Interviewer: What surface of the target does this nanobody cover?

Designer: A patch of strands and neighbouring loops on a STY0301 family protein from Paraburkholderia, mixing hydrophobic and charged side chains. All structures and binding effects here are computed predictions, not laboratory measurements.

Interviewer: The target sequence is: MVKSNLFAVAVIASLGAALTNQACATELTCLPSISVNESLSQPISQEWTPQVDTSPRFLQGITFFDDDPKKNASIVPTSDTALTGHDRIARWRFRSSGIPVWLGCRYEGTGIVLTRQLPASYKECQLVYGPDGVVKKISCD

The starting nanobody is: QVQLVESGGGLVQVGGSLRLSCVVSGSIYGPYTMGWYRQAPGKRREMVADISSSGIAIYAGSVKGRFTISRDNAKKTSYLQMNNVKPEDTGVYYCRLSAAVDYWGQGTQVTVSS

The predicted pose of the binder on its target:
């Protein structure tokens, strides 16, 4: 005759931490201006003297390229709507195609576009811009 | 929302003329340029002509003297007058508007036949 008293150990209820995988928007920056040296690509008659404007070239706007910028295939905004304070917001939603997207920064008075490839993880980007067309904020997530 | 709609494309005989139009709807902040680009099959999209908000036009060397870009700011419309067309002018012609944001039309086909 064996008597054993077993007390049940209280079940510890573990509160599982909710893991949130929130994508954080990343701010991108175009240079606000660039310095450009210009020269003729072909000789001209000696009767002419070139004069070159060396003023800084200010940021005009942005372009998102669908693949290599040399293809010159830009992505049209998905929307471009009013925001408070007379600003506007343009939005781009990118295809999940494996084709890289490039940001291009465009500058006044020059054909130079500063381009960089975006991480494939970026699904969409947005631009906030002001009444004069001034680029205010670029962000992607 | 900004939209660009091209019209006037089609079939044209070598040496003939064609006029393309692009109408912009929606509000555009700031000064903007308007332009025409083209893409032939297997080729990159190339600039054909650009026109500034003040009416200064720039042309690709291949079309200078044959094509004329113009704009009507009140109608928010640009025009590309294509004269003396050549087989190499065949392609899809896209309207472009460039401000803080670039906008493109869907394109209109131009085919130059001999």
């Amino acid at each position: 005759m064996v008597k054993s008293n077993l007390f049940a150990v209280a079940v510890i209820a573990s509160l599982g931490a909710a893991l949130t995988n929130q994508a954080c928007a990343t701010e991108l920056t175009c240079l606000p201006s660039i310095s450009v040296n210009e020269s003729l690509s072909q000789p001209i008659s000696q009767e002419w003297t070139p004069q070159v404007d060396t003023s800084p070239r200010f940021l005009q706007g942005i372009t998102f390229f669908d693949d290599d910028p040399k293809k010159n295939a830009s992505i049209v905004p998905t929307s471009d709507t009013a925001l408070t304070g007379h600003d506007r917001i343009a939005r781009w939603r990118f295809r999940s195609s494996g084709i890289p997207v490039w940001l291009g920064c465009r500058y006044e008075g020059t054909g130079i576009v500063l381009t960089r490839q975006l991480p494939a993880s970026y699904k969409e980007c947005q631009l906030v811009y002001g009444p004069d067309g001034v680029v205010k904020k670029i962000s992607c997530d | 929302q900004v939209q660009l709609v091209e019209s006037g494309g089609g079939l044209v005989q070598v040496g003939g003329s064609l006029r393309l139009s692009c109408v912009v709807s929606g509000s555009i902040y700031g000064p903007y340029t308007m332009g025409w680009y083209r893409q032939a099959p297997g080729k990159r999209r190339e600039m054909v002509a650009d026109i500034s908000s003040s009416g200064i036009a720039i042309y690709a060397g291949s079309v200078k003297g044959r094509f004329t870009i113009s704009r009507d700011n009140a109608k928010k419309t640009s025009y590309l007058q294509m004269n003396n067309v050549k087989p190499e002018d065949t392609g899809v012609y896209y309207c472009r508007l460039s401000a803080a944001v670039d906008y493109w039309g869907q394109g209109t086909q131009v085919t130059v036949s001999s």

Numbering runs sequentially along each chain, without an antibody scheme. Where does the binder sit?

Designer: Its CDR1 loop lies by target Arg88 and the stretch from Tyr129 to Pro131. CDR3 crosses the strands bearing target Ile62, Thr63, Trp92 and Arg106, with framework residues alongside. Each swap changes the binder and is judged against the current lead, initially this design.

Interviewer: We begin with Y29L+Y103D. In CDR1, Tyr29 hydrogen-bonds to the target's His86 backbone and rests against residues including Arg88, Tyr129 and Pro131. In CDR3, Tyr103 touches target Pro77 and hydrogen-bonds to Asp80. How would you characterise the effect?

Designer: Very unfavourable: predicted binding suffers badly, and the starting design stays. No reliable bound arrangement emerges. An aspartate might repel target Asp80, but neither swap can be blamed separately.

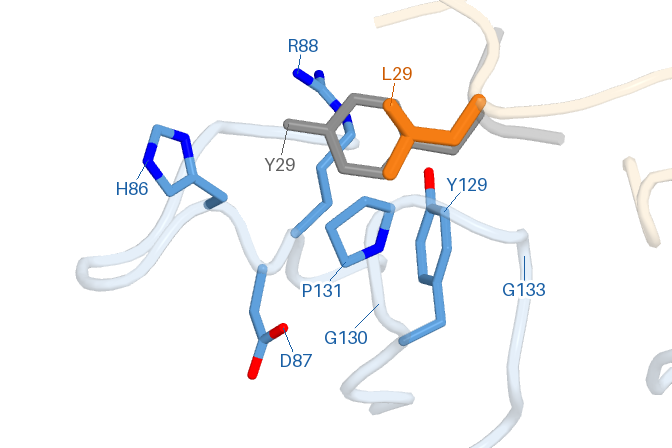
Y29L laid onto the earlier pose near target His86, Arg88, Tyr129 and Pro131, with the old side chain gray, the new one orange and target residues blue. Only one of the repeated predictions is pictured each time, with dashes for its possible hydrogen bonds; the description keeps to bonds found in a majority of the models.

Interviewer: Take A99G in CDR3, where Ala99 hydrogen-bonds through its backbone to target Arg106. True or false: variant and lead bind about equally?

Designer: False; the variant is predicted to bind better and becomes the current lead. The backbone bond remains, and binder Tyr103 gains contact with target Val76. Glycine's flexibility may let the loop settle more comfortably.

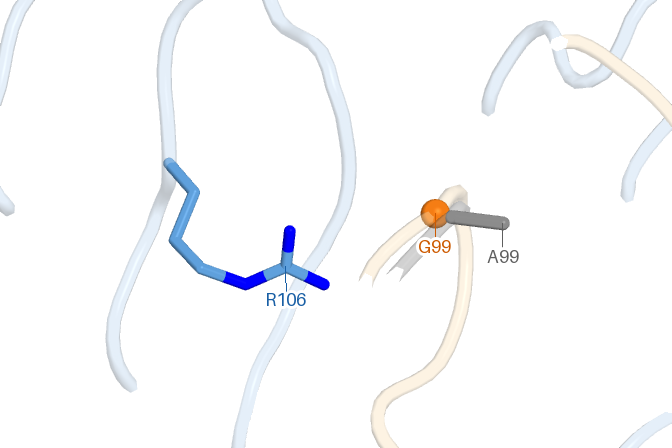
A99G beside target Arg106.

Interviewer: In CDR3, Asp102 hydrogen-bonds to target Thr63 and forms a salt bridge with Arg106. Would D102E impair recognition?

Designer: No, modelled recognition improves, and the swap is carried forward. Glu102 keeps those interactions and adds a hydrogen bond to target Ser74. The extra methylene probably gives the same charge a more useful reach.

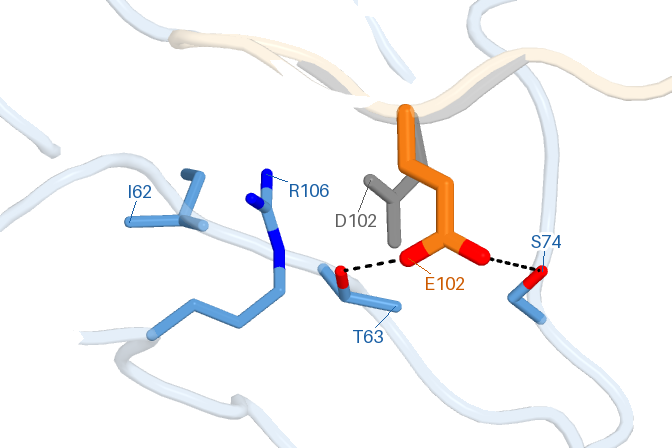
D102E among target Ile62, Thr63, Ser74 and Arg106.

Interviewer: Now S27Q+A100L. Ser27 in CDR1 grazes target Arg88. Ala100 in CDR3 pairs its backbone with that of target Ile62 and nestles against Tyr129 and Gly133. Affinity-enhancing or affinity-reducing?

Designer: Expected to be strongly reducing, so the lead stands. The variant has no dependable placement. Leucine may be too large for alanine's niche, though the glutamine could contribute.

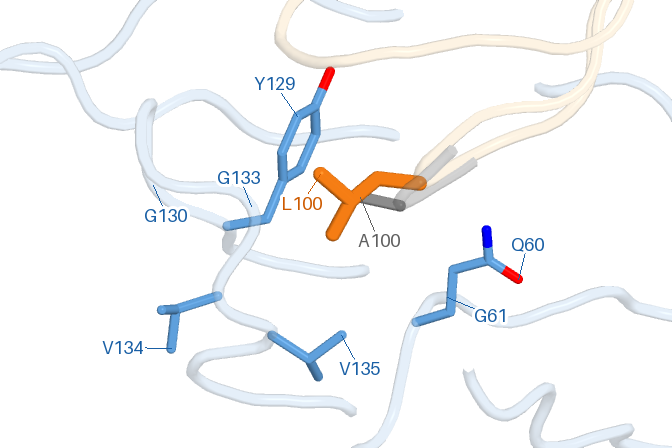
A100L near target Gln60, Gly61, Tyr129 and Gly133.

Interviewer: The lead's Gly99 makes that backbone bond to target Arg106. Does G99S improve binding, or is it a liability?

Designer: A predicted liability, and glycine stays. The bond survives, but binder Gln1 loses contact with target Ser79. Since alanine also trails glycine, I suspect a side chain here hampers the loop's preferred shape.

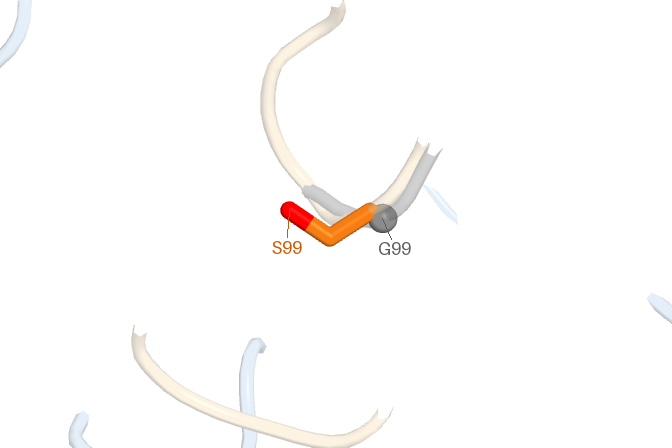
G99S, with no target residue close enough to be drawn.

Interviewer: Val101 in CDR3 sits against target Pro77, Trp92 and Tyr129. With V101A, is binding tightened or loosened?

Designer: Seemingly neither, in the prediction, so the lead keeps valine. Ala101 touches only Trp92. Binder Val2 gains contact with target Asp80, while binder Ala100 loses Gly133. A methyl group appears sufficient on this hydrophobic patch.

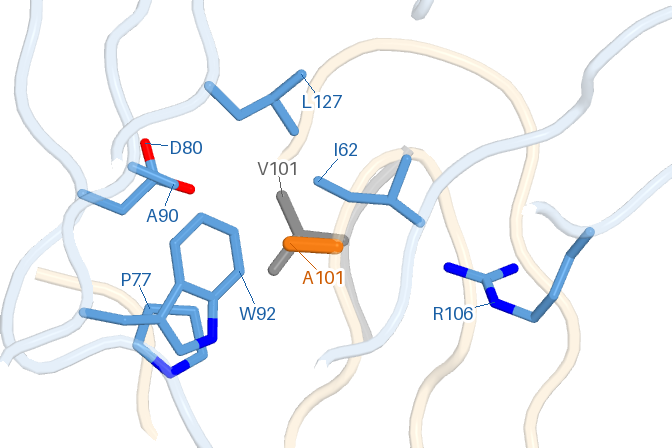
V101A with target Pro77, Trp92 and Leu127 among its surroundings.

Interviewer: Tyr103 lies on target Pro77 and hydrogen-bonds to Asp80. What is the effect of Y103S?

Designer: Unfavourable: computed binding suffers, and tyrosine stays. Serine only brushes target Val76 and Pro77. It has a hydroxyl too, but presumably lacks the length to reach Asp80 and the ring to cover the proline.

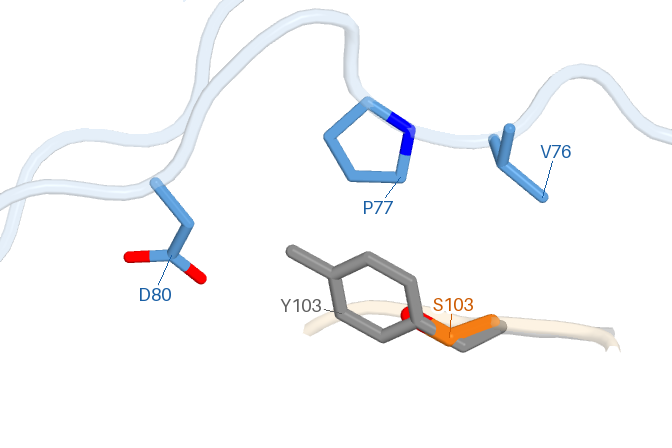
Y103S beside target Val76, Pro77 and Asp80.

Interviewer: Consider S27N, where the serine just skims target Arg88. Do variant and lead bind about equally?

Designer: Yes, about equally by prediction, and the lead is unchanged. Asparagine skims Arg88 too, so this position seems to contribute little in the present arrangement.

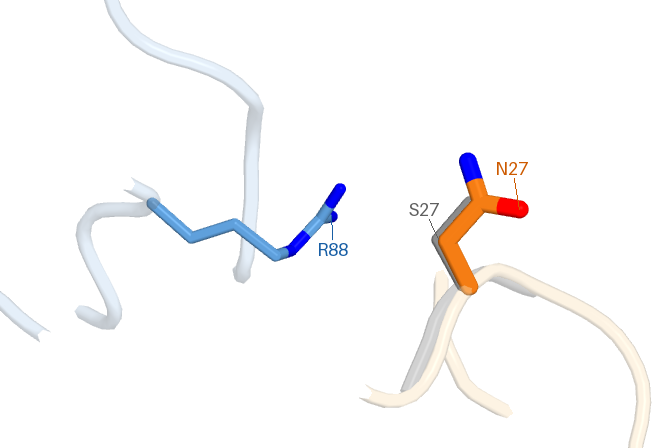
S27N next to target Arg88.

Interviewer: Glu102 hydrogen-bonds to target Thr63 and Ser74 and pairs with the charge of Arg106. Would E102P impair recognition?

Designer: Yes, predicted recognition is severely impaired, and the swap is dropped. No trustworthy complex emerges. Proline removes the carboxylate and constrains the backbone, and either could disrupt CDR3's fit.

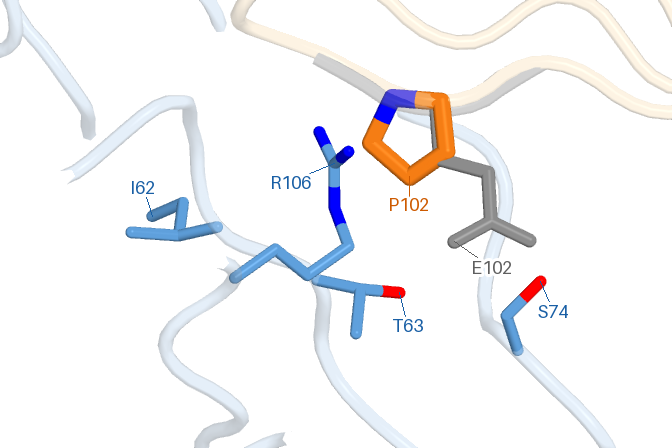
E102P near target Thr63, Ser74 and Arg106.

Interviewer: Y103H replaces the tyrosine that meets target Pro77 and bonds to Asp80. Should that enhance or reduce affinity?

Designer: It is expected to reduce it, so tyrosine remains. Histidine still touches Pro77 and both contacts and hydrogen-bonds to Asp80. Binder Val2 also gains target Asp80, and binder Val101 gains target Ala90. These contacts don't explain the decline; perhaps the smaller, more polar ring covers the site less well.

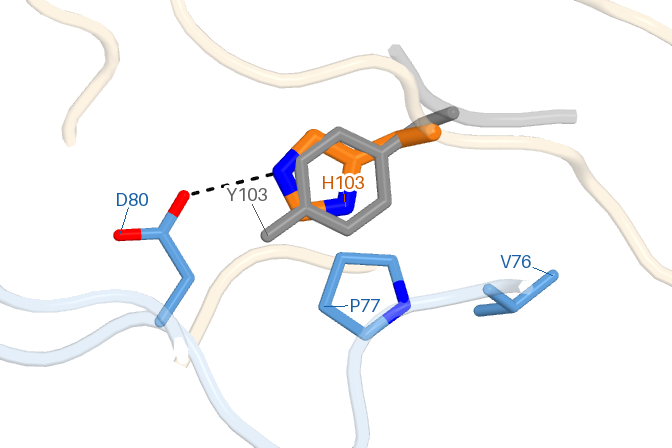
Y103H beside target Val76, Pro77 and Asp80.

Interviewer: Next is Y29G+V101A. Tyr29 bonds to the target's His86 backbone and spreads over residues 86 to 88 and 129 to 131. Val101 touches target Pro77, Trp92 and Tyr129. Improvement or liability?

Designer: A predicted improvement, and both swaps enter the current lead. Gly29 hydrogen-bonds through its backbone to target Tyr129, and Ala101 keeps Trp92. Binder Ser27 now bonds to target Arg88 through backbone and side chain, and binder Pro31 meets target Asp132, while Ala100 loses Gly133.

Losing the ring may let CDR1 reseat itself. V101A alone is neutral, which points towards Y29G, but that swap never appears alone, so the two could cooperate.

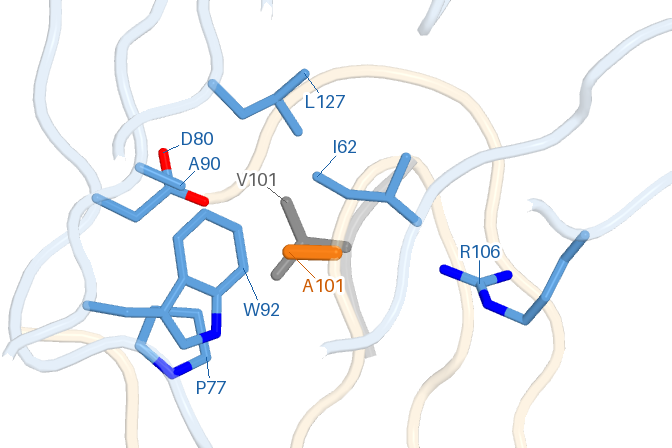
The V101A swap near target Pro77, Trp92 and Leu127.

Interviewer: Gly30 in CDR1 makes a backbone-to-backbone hydrogen bond with target Pro131. Does G30V tighten or loosen binding?

Designer: It loosens it greatly, by the look of the prediction, and glycine stays. Valine presses on target Tyr129 and Gly133, and binder Ala100 regains Gly133. But the Pro131 bond disappears, along with Gly29's bond to Tyr129 and Ser27's side-chain bond to Arg88. The branched side chain probably pushes CDR1 out of position.

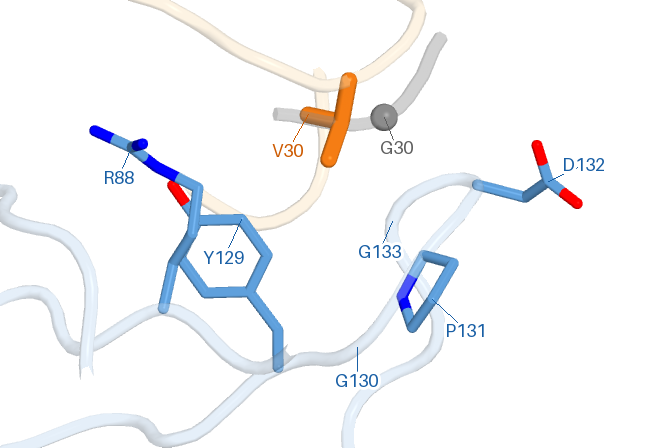
G30V beside target Arg88, Tyr129, Pro131 and Gly133.

Interviewer: And G30E, replacing the same glycine bonded to target Pro131? How would you describe its effect?

Designer: Neutral: predicted binding is essentially unaltered, and the lead stands. Glutamate loses that bond and only grazes target Asp132 and Gly133. So neither glycine nor its bond seems essential. Unlike valine, glutamate is unbranched near the backbone and may bend away without disturbing its neighbours.

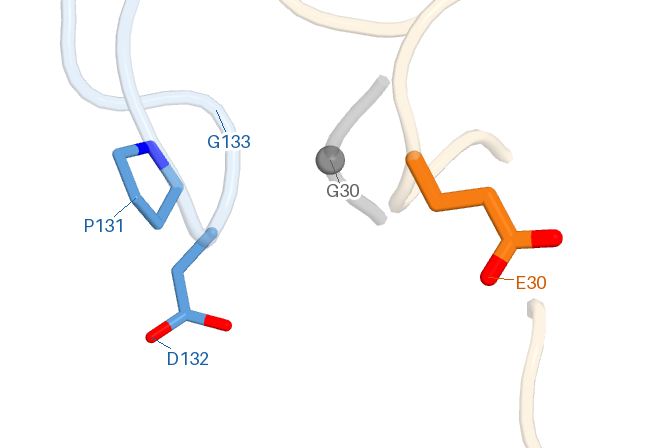
G30E near target Pro131, Asp132 and Gly133.

Interviewer: G99S comes up on this newer lead, where Gly99 still bonds to target Arg106. Do the two bind about equally?

Designer: No, the variant is predicted to bind worse and is set aside. Serine again keeps the backbone bond, so contacts offer no explanation. The repeated result fits a loop that prefers glycine's freedom.

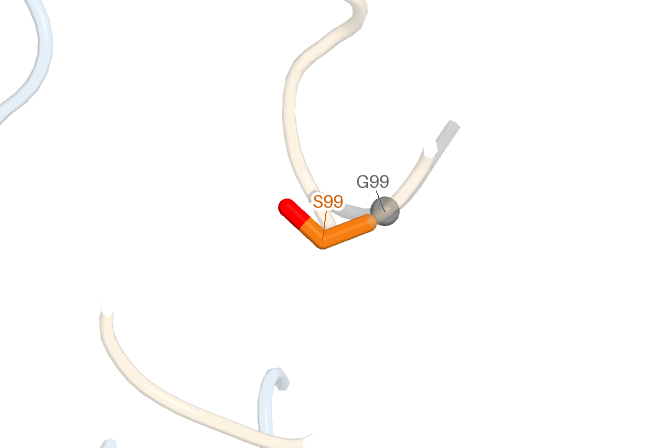
G99S, shown without target residues because none is close enough.

Interviewer: Then P31S+A101G. Pro31 in CDR1 leans on target Asp132, and Ala101 on target Trp92. Would the pair impair recognition?

Designer: Yes, heavily in the model, and neither is kept. Ser31 scarcely reaches Asp132. Gly101 gains a backbone bond to target Arg106 but gives up Trp92. Lost packing or floppier loops could be responsible, and the swaps' shares can't be separated.

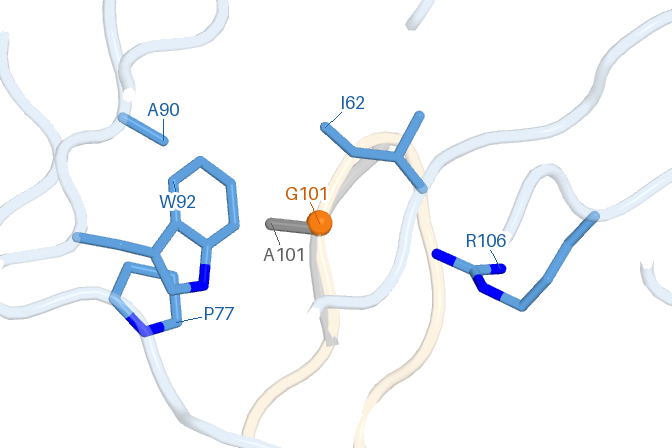
The A101G swap near target Ile62, Trp92 and Arg106.

Interviewer: Ala100 pairs backbones with target Ile62 and touches Tyr129. Is A100W expected to enhance or reduce affinity?

Designer: To reduce it sharply, so alanine stays. No credible binding position is found. Tryptophan probably cannot fit while the backbones remain paired, which agrees with the earlier suspicion about leucine.

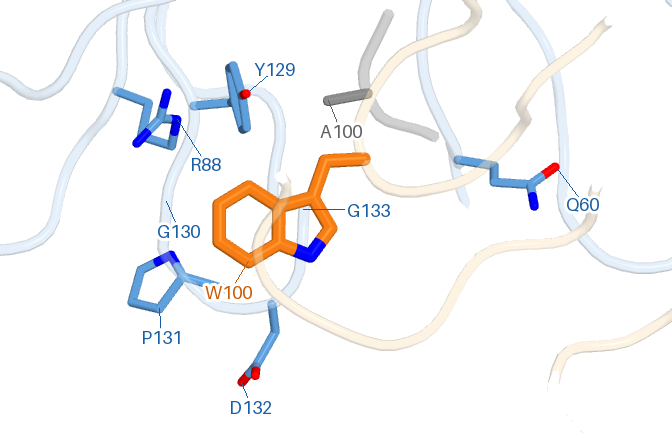
A100W near target Gln60, Tyr129 and Gly133.

Interviewer: In the current lead, Glu102 hydrogen-bonds just to target Thr63. Does E102D improve binding, or is it a liability?

Designer: It is a predicted liability, and glutamate stays. Aspartate keeps the Thr63 bond, packs against Thr63 and Arg106, and restores the salt bridge, yet binder Gly29 loses its bond to target Tyr129. The shorter side chain may draw the binder into a poorer overall fit. Glutamate comes out ahead in both backgrounds, and a salt bridge evidently doesn't settle the matter.

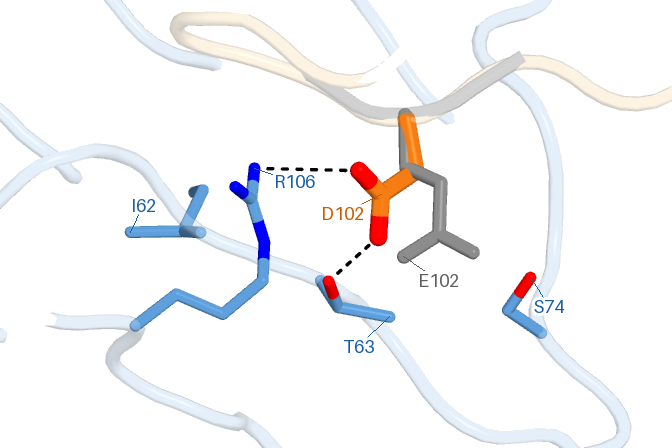
E102D among target Thr63, Ser74 and Arg106.

Interviewer: Which design is best overall?

Designer: The one carrying Y29G+A99G+V101A+D102E. It has a confidently modelled interface and is predicted to bind far better than the start.

Its sequence is: QVQLVESGGGLVQVGGSLRLSCVVSGSIGGPYTMGWYRQAPGKRREMVADISSSGIAIYAGSVKGRFTISRDNAKKTSYLQMNNVKPEDTGVYYCRLSGAAEYWGQGTQVTVSS

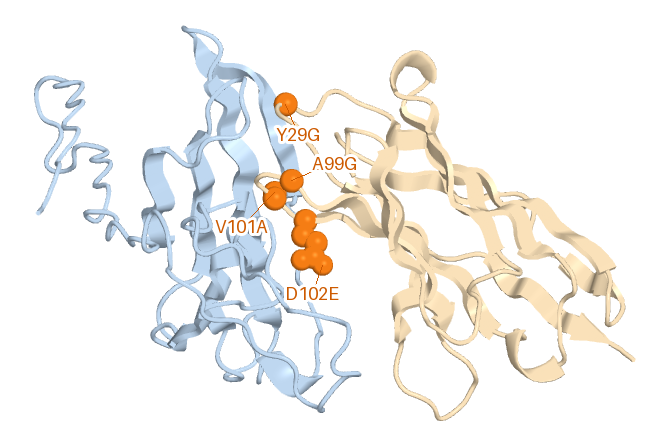
The final complex, with the target pale blue, the binder pale orange and side chains that differ from the start as orange spheres.

Interviewer: What does this target want from a binder?

Designer: The predictions favour a CDR3 that lies close to the strands: glycine at binder position 99, bonding to target Arg106, alanine at 100, pairing with Ile62, and a small hydrophobic side chain at 101, against Trp92. Longer side chains are preferred just beyond, with glutamate at 102 reaching Thr63 and tyrosine at 103 spanning Pro77 and Asp80. Binder Ser98, Trp104 and Arg45 add contacts, but no round tests them.

In CDR1, they favour glycine at 29, at least alongside Ala101, with Ser27, Gly30 and Pro31 meeting target Arg88, Pro131 and Asp132. They argue against alanine or serine at 99, bulk at 100, valine at 30, proline or aspartate at 102, smaller replacements for Tyr103, and trimming Pro31 and Ala101 together. Here, a close backbone fit seems to matter more than accumulating side-chain contacts.